Client: The target is Peptidase propeptide and YPEB domain-containing protein, from Algoriphagus.

Target sequence: MKKSFLYYLLFSLVFTLAACQDKDDQEADFSKFREIAYNYLDDSTQETIVGNWKKAFVRKNGNGNYEVLFNTTYDALLGPIVVEIDGKTRDVIRIYPRD

Starting minibinder: PERAMRRTLRALERRGASADRVRRIRRLFRKILELAERVRQRDMELYREIVAVLERKLGRILRMVESGAPHWAERAEDNAEDIVEGLEKILAAD

This is the structural model for those sequences.
Amino acid sequence: MKKSFLYYLLFSLVFTLAACQDKDDQEADFSKFREIAYNYLDDSTQETIVGNWKKAFVRKNGNGNYEVLFNTTYDALLGPIVVEIDGKTRDVIRIYPRD
Amino acid sequence: PERAMRRTLRALERRGASADRVRRIRRLFRKILELAERVRQRDMELYREIVAVLERKLGRILRMVESGAPHWAERAEDNAEDIVEGLEKILAAD
Repeated sequence: MKKSFLYYLLFSLVFTLAACQDKDDQEADFSKFREIAYNYLDDSTQETIVGNWKKAFVRKNGNGNYEVLFNTTYDALLGPIVVEIDGKTRDVIRIYPRD
Repeated sequence: PERAMRRTLRALERRGASADRVRRIRRLFRKILELAERVRQRDMELYREIVAVLERKLGRILRMVESGAPHWAERAEDNAEDIVEGLEKILAAD
């Protein structure tokens, strides 16, 4: 009984630690995509971005690519900037049309 | 964008929007053109981007009105007001 309980505690701890590591690895990957997307934009476009670009929303789309979203001072009319990045090569594929 | 605006006003009339609503939307469209001109005088590059967005937004409004989407008349006015507000915010950002 006590040995079985100890094994459950250790298993639970390992599972918890693995989940935390997966989250950290995902954030490291997203951080790279944010940097690639941001540096792709010219200086004048970068100046329009509001908030911390290092916290920009990132998601994987249905093509296995990544979309990085930057809010801007012009969002009320133009909408955010969205940069699509190839998940394999990390090349910028395009900036989506704004609206 | 003026052609899309005229088409939208005609579509609103054909589908029975009230005369008061059509007048309000016409005033909003004139304001949009005035504000866009002020952007053009300040920043031609931004103006080109704004015009492209305006054409897409006006096209969506026209299609919404022509198809008779739910609350199409109210939504047309609300969308026009949102465009005015967005342009005013852009002009105020300097």

Consultant: Every structure and binding outcome we discuss is a computed prediction, not a measurement.

Client: The first step is Glu49→Tyr, in the binder's third helix. What happens?

Consultant: The variant is predicted to bind far worse. Glu49 lies against target Leu78 and forms a salt bridge with target Arg98, but with tyrosine the binder has no reliable placement. The edit removes a charge and adds a large ring, which may be hard to fit here.

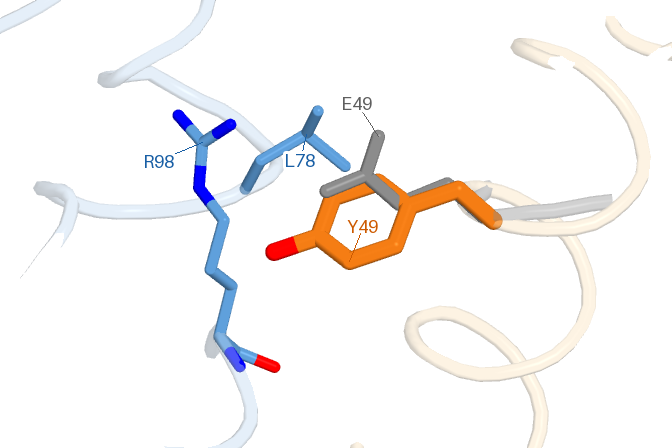
Glu49→Tyr overlaid on the earlier pose near target Leu78 and Arg98, with the old side chain gray, the new one orange and target residues blue. Each close-up shows one of several predicted models, with close polar atoms joined by dashes; a bond that most other predictions lack is treated as absent in the text.

Client: What about Leu46→Lys, in the same helix?

Consultant: The modelled interaction gets much weaker. Leu46 rests against target Tyr74, while the lysine variant finds no convincing bound position. A charged group is probably a poor replacement for hydrophobic packing beside that ring.

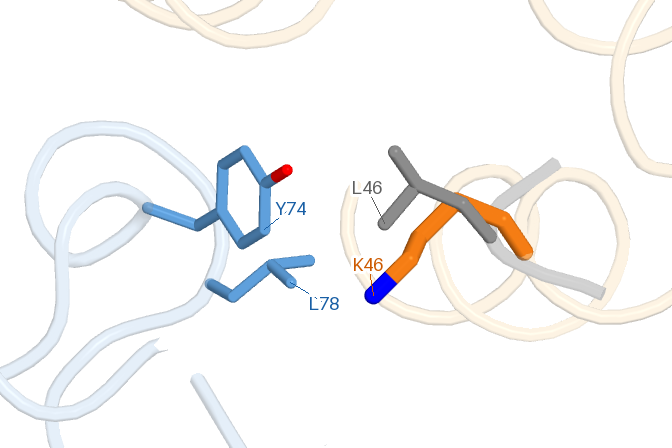
Leu46→Lys beside target Tyr74 and Leu78.

Client: And Val53→Thr, further along that helix?

Consultant: This is predicted to bind better, so it becomes the template, the best design so far and the base for further edits. Valine touches target Leu77, Leu78 and Asp99, and threonine keeps only Leu78. However, binder Arg56 now meets target Pro97, and binder Lys57 hydrogen-bonds to the backbone of target Leu77. A similarly sized but more polar residue may let its neighbours settle more favorably.

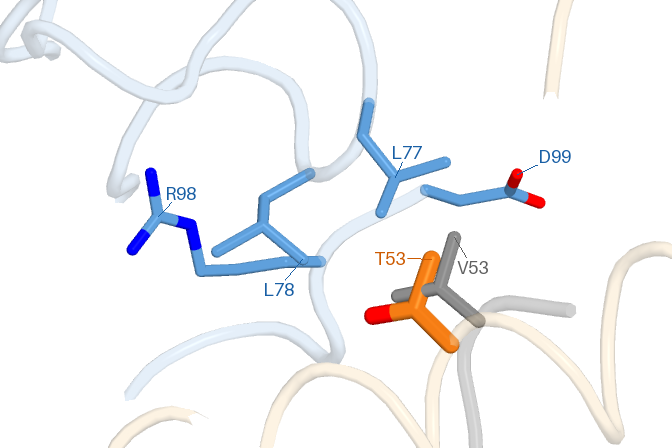
Val53→Thr among target Leu77, Leu78, Arg98 and Asp99.

Client: How does Thr53→Val + Arg60→Gln + Leu87→Phe fare, across the third and fourth helices?

Consultant: Predicted binding is far worse, and no dependable complex forms. In the template, Thr53 touches target Leu78, Arg60 pairs with target Asp99, and Leu87 meets target Leu77. Undoing the threonine, losing a charge pair and crowding the leucine could each contribute, but this step cannot separate them.

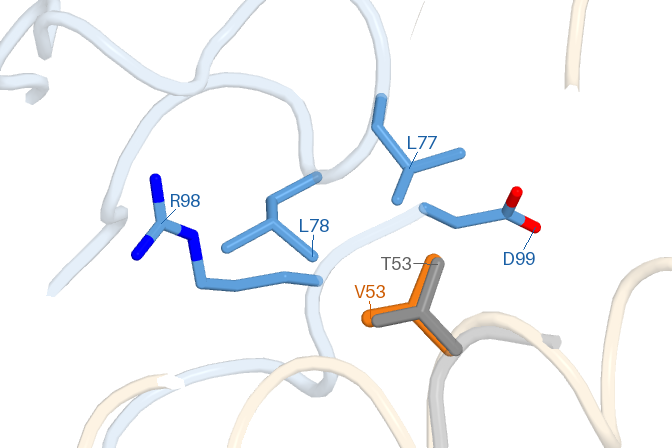
Thr53→Val overlaid on the earlier pose, with target Leu77, Leu78, Arg98 and Asp99.

Client: Next is Ile50→Val + Ile90→Val, on those same helices.

Consultant: The modelled interaction gets stronger, and both edits enter the template. The valines keep the isoleucines' partners: target Leu77 for position 50, and target Tyr74 and Leu77 for position 90. Binder Glu45 gains a hydrogen bond to target Ser44, while binder Glu49 loses its packing and salt bridge, and binder Ile83 leaves target Leu77. The smaller side chains may let the helices seat differently, though neither can be credited alone.

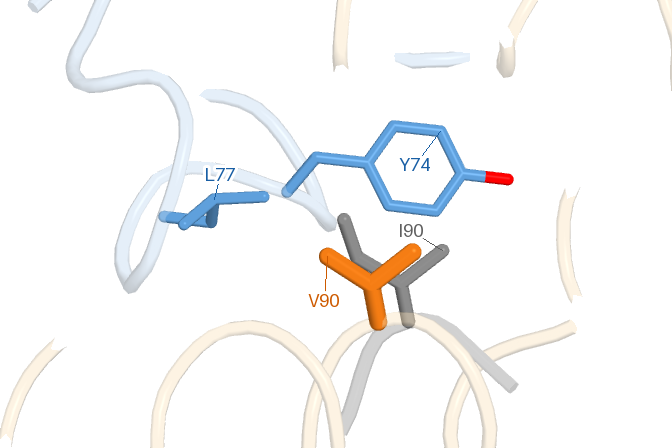
Ile90→Val beside target Tyr74 and Leu77.

Client: What comes of Glu49→Ser + Arg56→Val + Leu87→Lys?

Consultant: It is predicted to bind far worse, with no trustworthy arrangement on the target. Glu49 by now only grazes target Leu78 and Arg98, so the other edits are likelier causes. Valine cannot reproduce Arg56's reach to target Pro97 and the Arg98 backbone, and lysine puts a charge where Leu87 covers target Leu77.

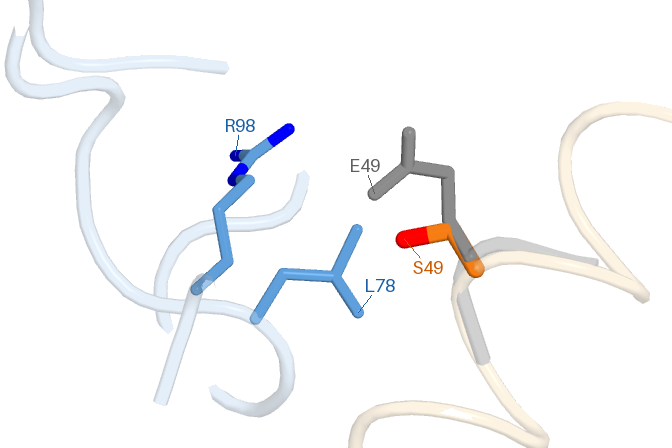
Glu49→Ser overlaid on the earlier pose, with target Leu78 and Arg98.

Client: And Arg56→Gln alone?

Consultant: The modelled interaction becomes much weaker, and the binder's position is uncertain. Arg56 lies against target Pro97 and hydrogen-bonds to the backbone of target Arg98. Glutamine can also donate hydrogen bonds, so arginine's length or charge probably matters.

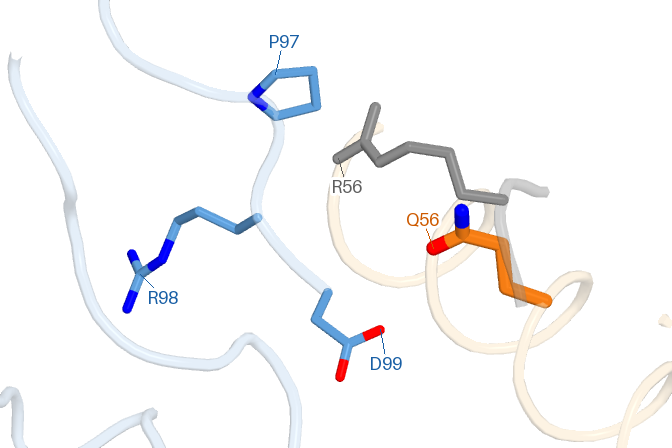
Arg56→Gln near target Pro97, Arg98 and Asp99.

Client: What does Glu45→Ser do, early in the third helix?

Consultant: Predicted binding is about the same, so the template stays. Glu45 hydrogen-bonds to target Ser44 but sits near the like charge of target Asp42. Serine makes no lasting contact, so losing an attraction and a repulsion may cancel out.

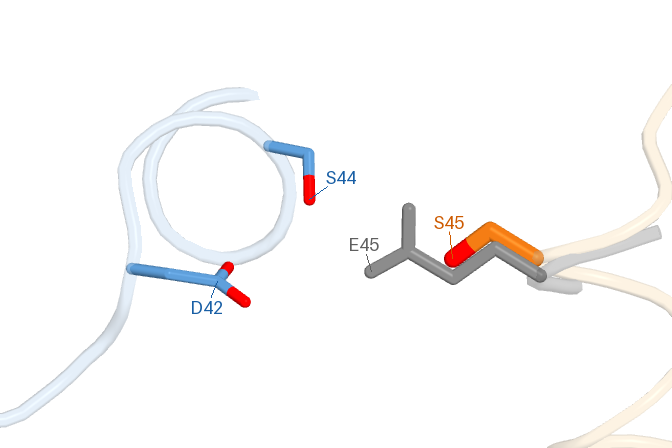
Glu45→Ser near target Asp42 and Ser44.

Client: How about Leu46→Ile + Val50→Leu + Gly86→Lys?

Consultant: That variant is predicted to bind far worse and cannot be placed reliably. In the template, Leu46 meets target Tyr74, Val50 meets target Leu77, and Gly86, in the fourth helix, skims target Ala76 and Leu77. Reshaped hydrophobic side chains or a long lysine in glycine's place could spoil a close fit, but no edit is isolated.

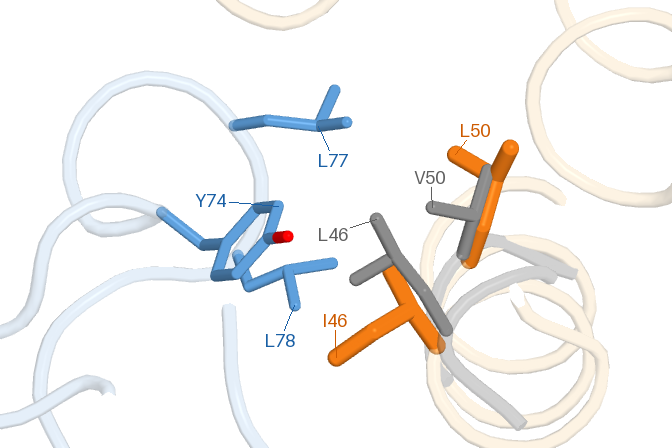
Leu46→Ile + Val50→Leu with target Tyr74, Leu77 and Leu78.

Client: Then comes Arg75→Gln + Ala80→Leu + Asp94→Met, in the fourth helix and the binder's tail.

Consultant: The modelled interaction strengthens, and all three join the template. Binder positions 75 and 80 have no stable contact with the target before or after. Asp94 hydrogen-bonds to target Tyr74, which methionine only brushes. These contacts do not explain the gain.

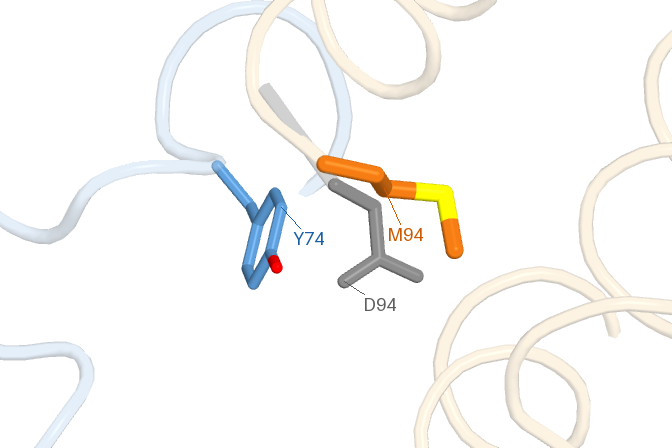
Asp94→Met beside target Tyr74.

Client: What if one is reversed, with Gln75→Arg?

Consultant: Predicted binding hardly changes, and the template keeps Gln75. Neither side chain engages the target. This suggests that the previous gain comes from Ala80→Leu, Asp94→Met or both.

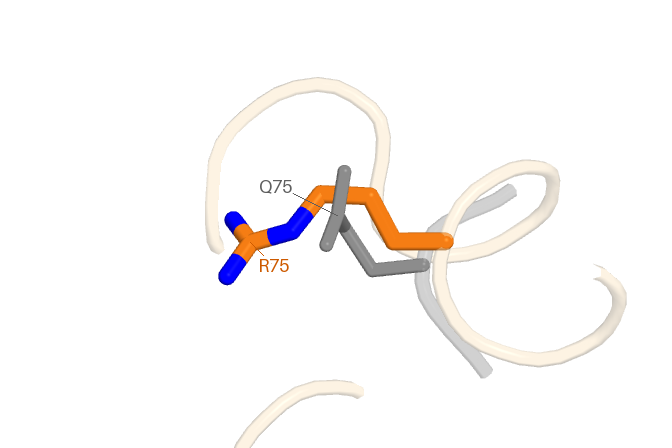
Gln75→Arg, with no target residue close enough to draw.

Client: And Arg21→Glu + Glu45→Ala, in the second and third helices?

Consultant: The modelled interaction stays about level, and neither edit is kept. Binder position 21 makes no persistent target contact with either charge. Alanine at 45, like serine, gives up the bond to target Ser44 while removing the like charge near target Asp42.

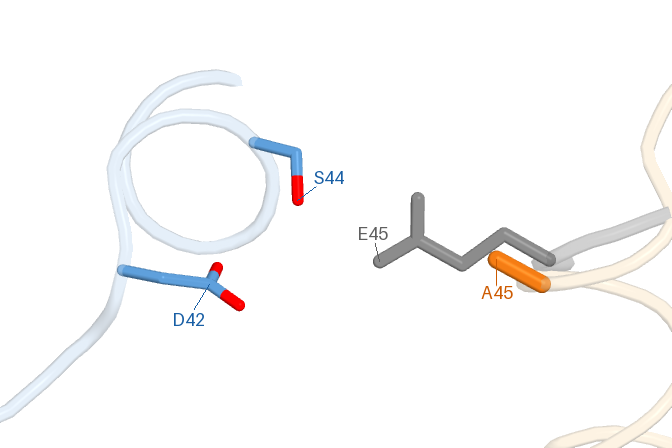
Glu45→Ala near target Asp42 and Ser44.

Client: What about Glu45→Pro?

Consultant: It is predicted to bind about as well, leaving the template unchanged. Proline also loses glutamate's contacts with target Asp42 and Ser44. It often disrupts helices, but is probably tolerated this close to a helix's start.

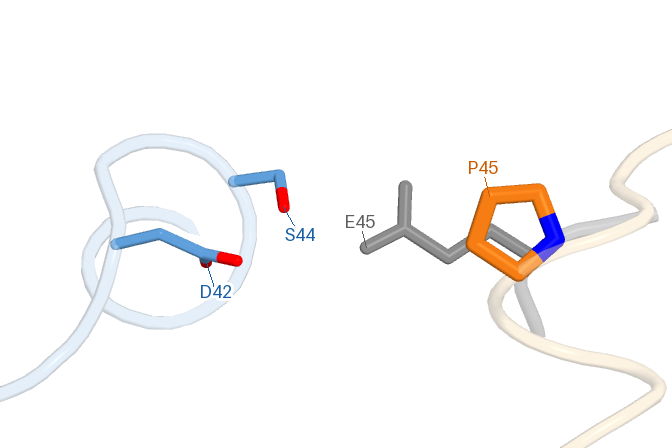
Glu45→Pro near target Asp42 and Ser44.

Client: And Glu45→Lys?

Consultant: This one is predicted to bind better and becomes the template. Lysine forms a salt bridge with target Asp42, where glutamate presents a like charge, and hydrogen-bonds to target Ser44 and Thr45. Since serine, alanine and proline change little, the benefit seems to come from adding complementary contacts, beyond simply removing the acid.

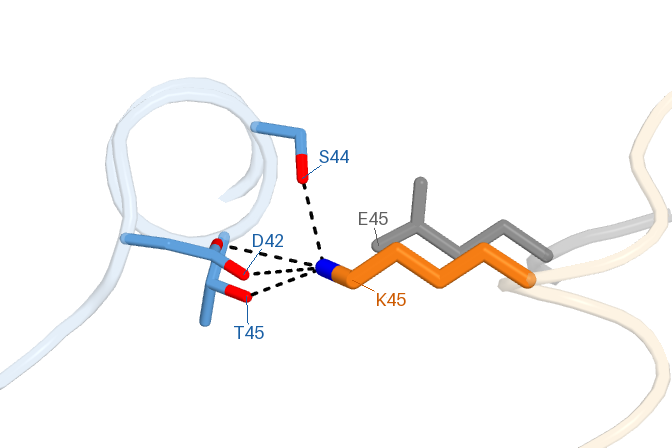
Glu45→Lys with target Asp42, Ser44 and Thr45.

Client: How does Leu54→Trp do, midway along the third helix?

Consultant: The modelled interaction gets weaker, so Leu54 stays. Leucine lightly touches target Leu77, whereas tryptophan holds no contact. Binder Glu49 regains target Leu78, but the template's hydrogen bonds from Thr53 to the target's Arg98 backbone and from Lys57 to its Leu77 backbone disappear. The bulky ring may shift the helix.

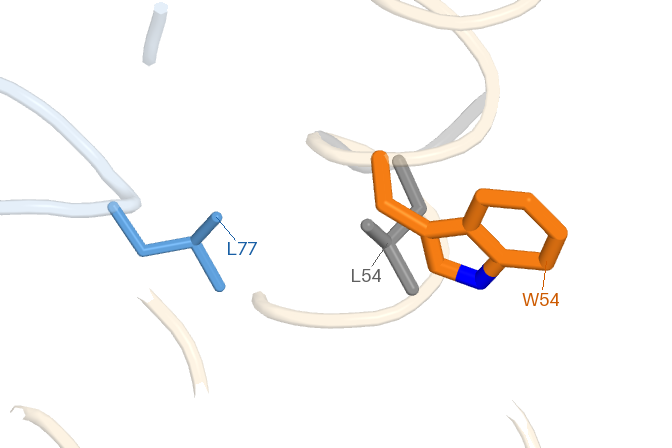
Leu54→Trp near target Leu77.

Client: What happens with Arg56→Pro?

Consultant: Predicted binding is far worse, and the template keeps arginine. Its contacts with target Pro97 and Arg98 vanish, and new packing of binder Glu49 against target Leu78 and binder Thr53 against target Leu77 does not compensate. Proline may distort the helix, but glutamine's similar outcome points to the loss of arginine itself.

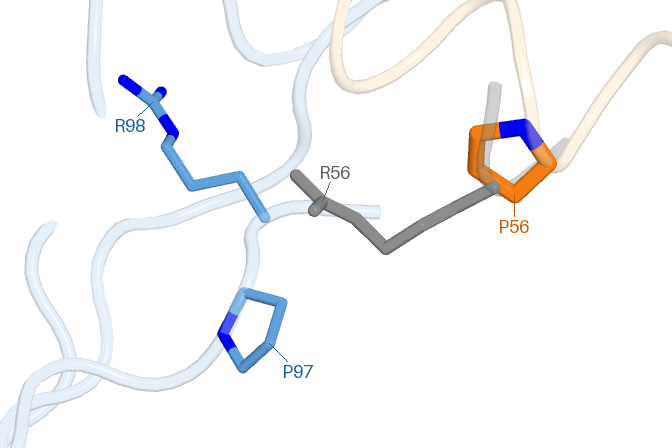
Arg56→Pro near target Pro97 and Arg98.

Client: Which design comes out best overall?

Consultant: The template carrying Glu45→Lys + Ile50→Val + Val53→Thr + Arg75→Gln + Ala80→Leu + Ile90→Val + Asp94→Met. It is predicted to bind far better than the start, with a confidently modelled interface.

Final sequence: PERAMRRTLRALERRGASADRVRRIRRLFRKILELAERVRQRDMKLYREVVATLERKLGRILRMVESGAPHWAEQAEDNLEDIVEGLEKVLAAM

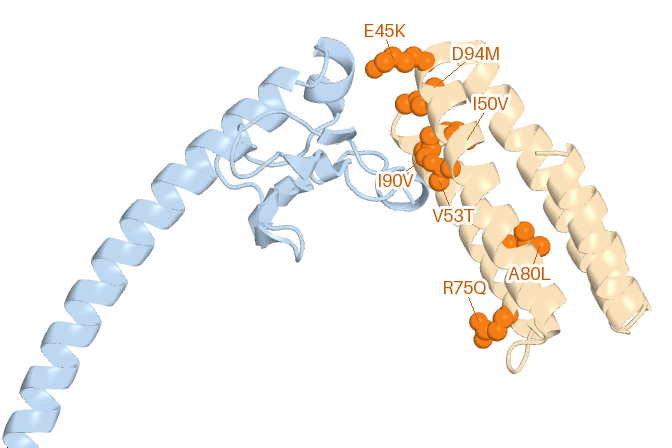
The whole final complex, with the target pale blue, the binder pale orange and side chains that differ from the start as orange spheres.

Client: So what does this target want from a binder?

Consultant: The predictions favor a compact hydrophobic patch on the third and fourth helices. Binder Val50, Leu87 and Val90 surround target Leu77, while binder Leu46, Val90 and Ala93 meet target Tyr74. Alongside them, binder Lys89 rests against target Ala76. Binder position 53 suits threonine, which touches target Leu78 and hydrogen-bonds to the target's Arg98 backbone.

Around that patch, they favor long, positive side chains. Binder Lys45 pairs with target Asp42, and binder Lys57 and Arg60 with target Asp99. Binder Arg56 reaches target Pro97 and the Arg98 backbone, and Lys57 also bonds to the target's Leu77 backbone.

They argue against replacing binder Arg56, putting lysine at 46, or placing large aromatic rings at 49 or 54. Changes at 60, 86 and 87, and leucine at 50, also deserve caution, though that evidence comes only from combined edits.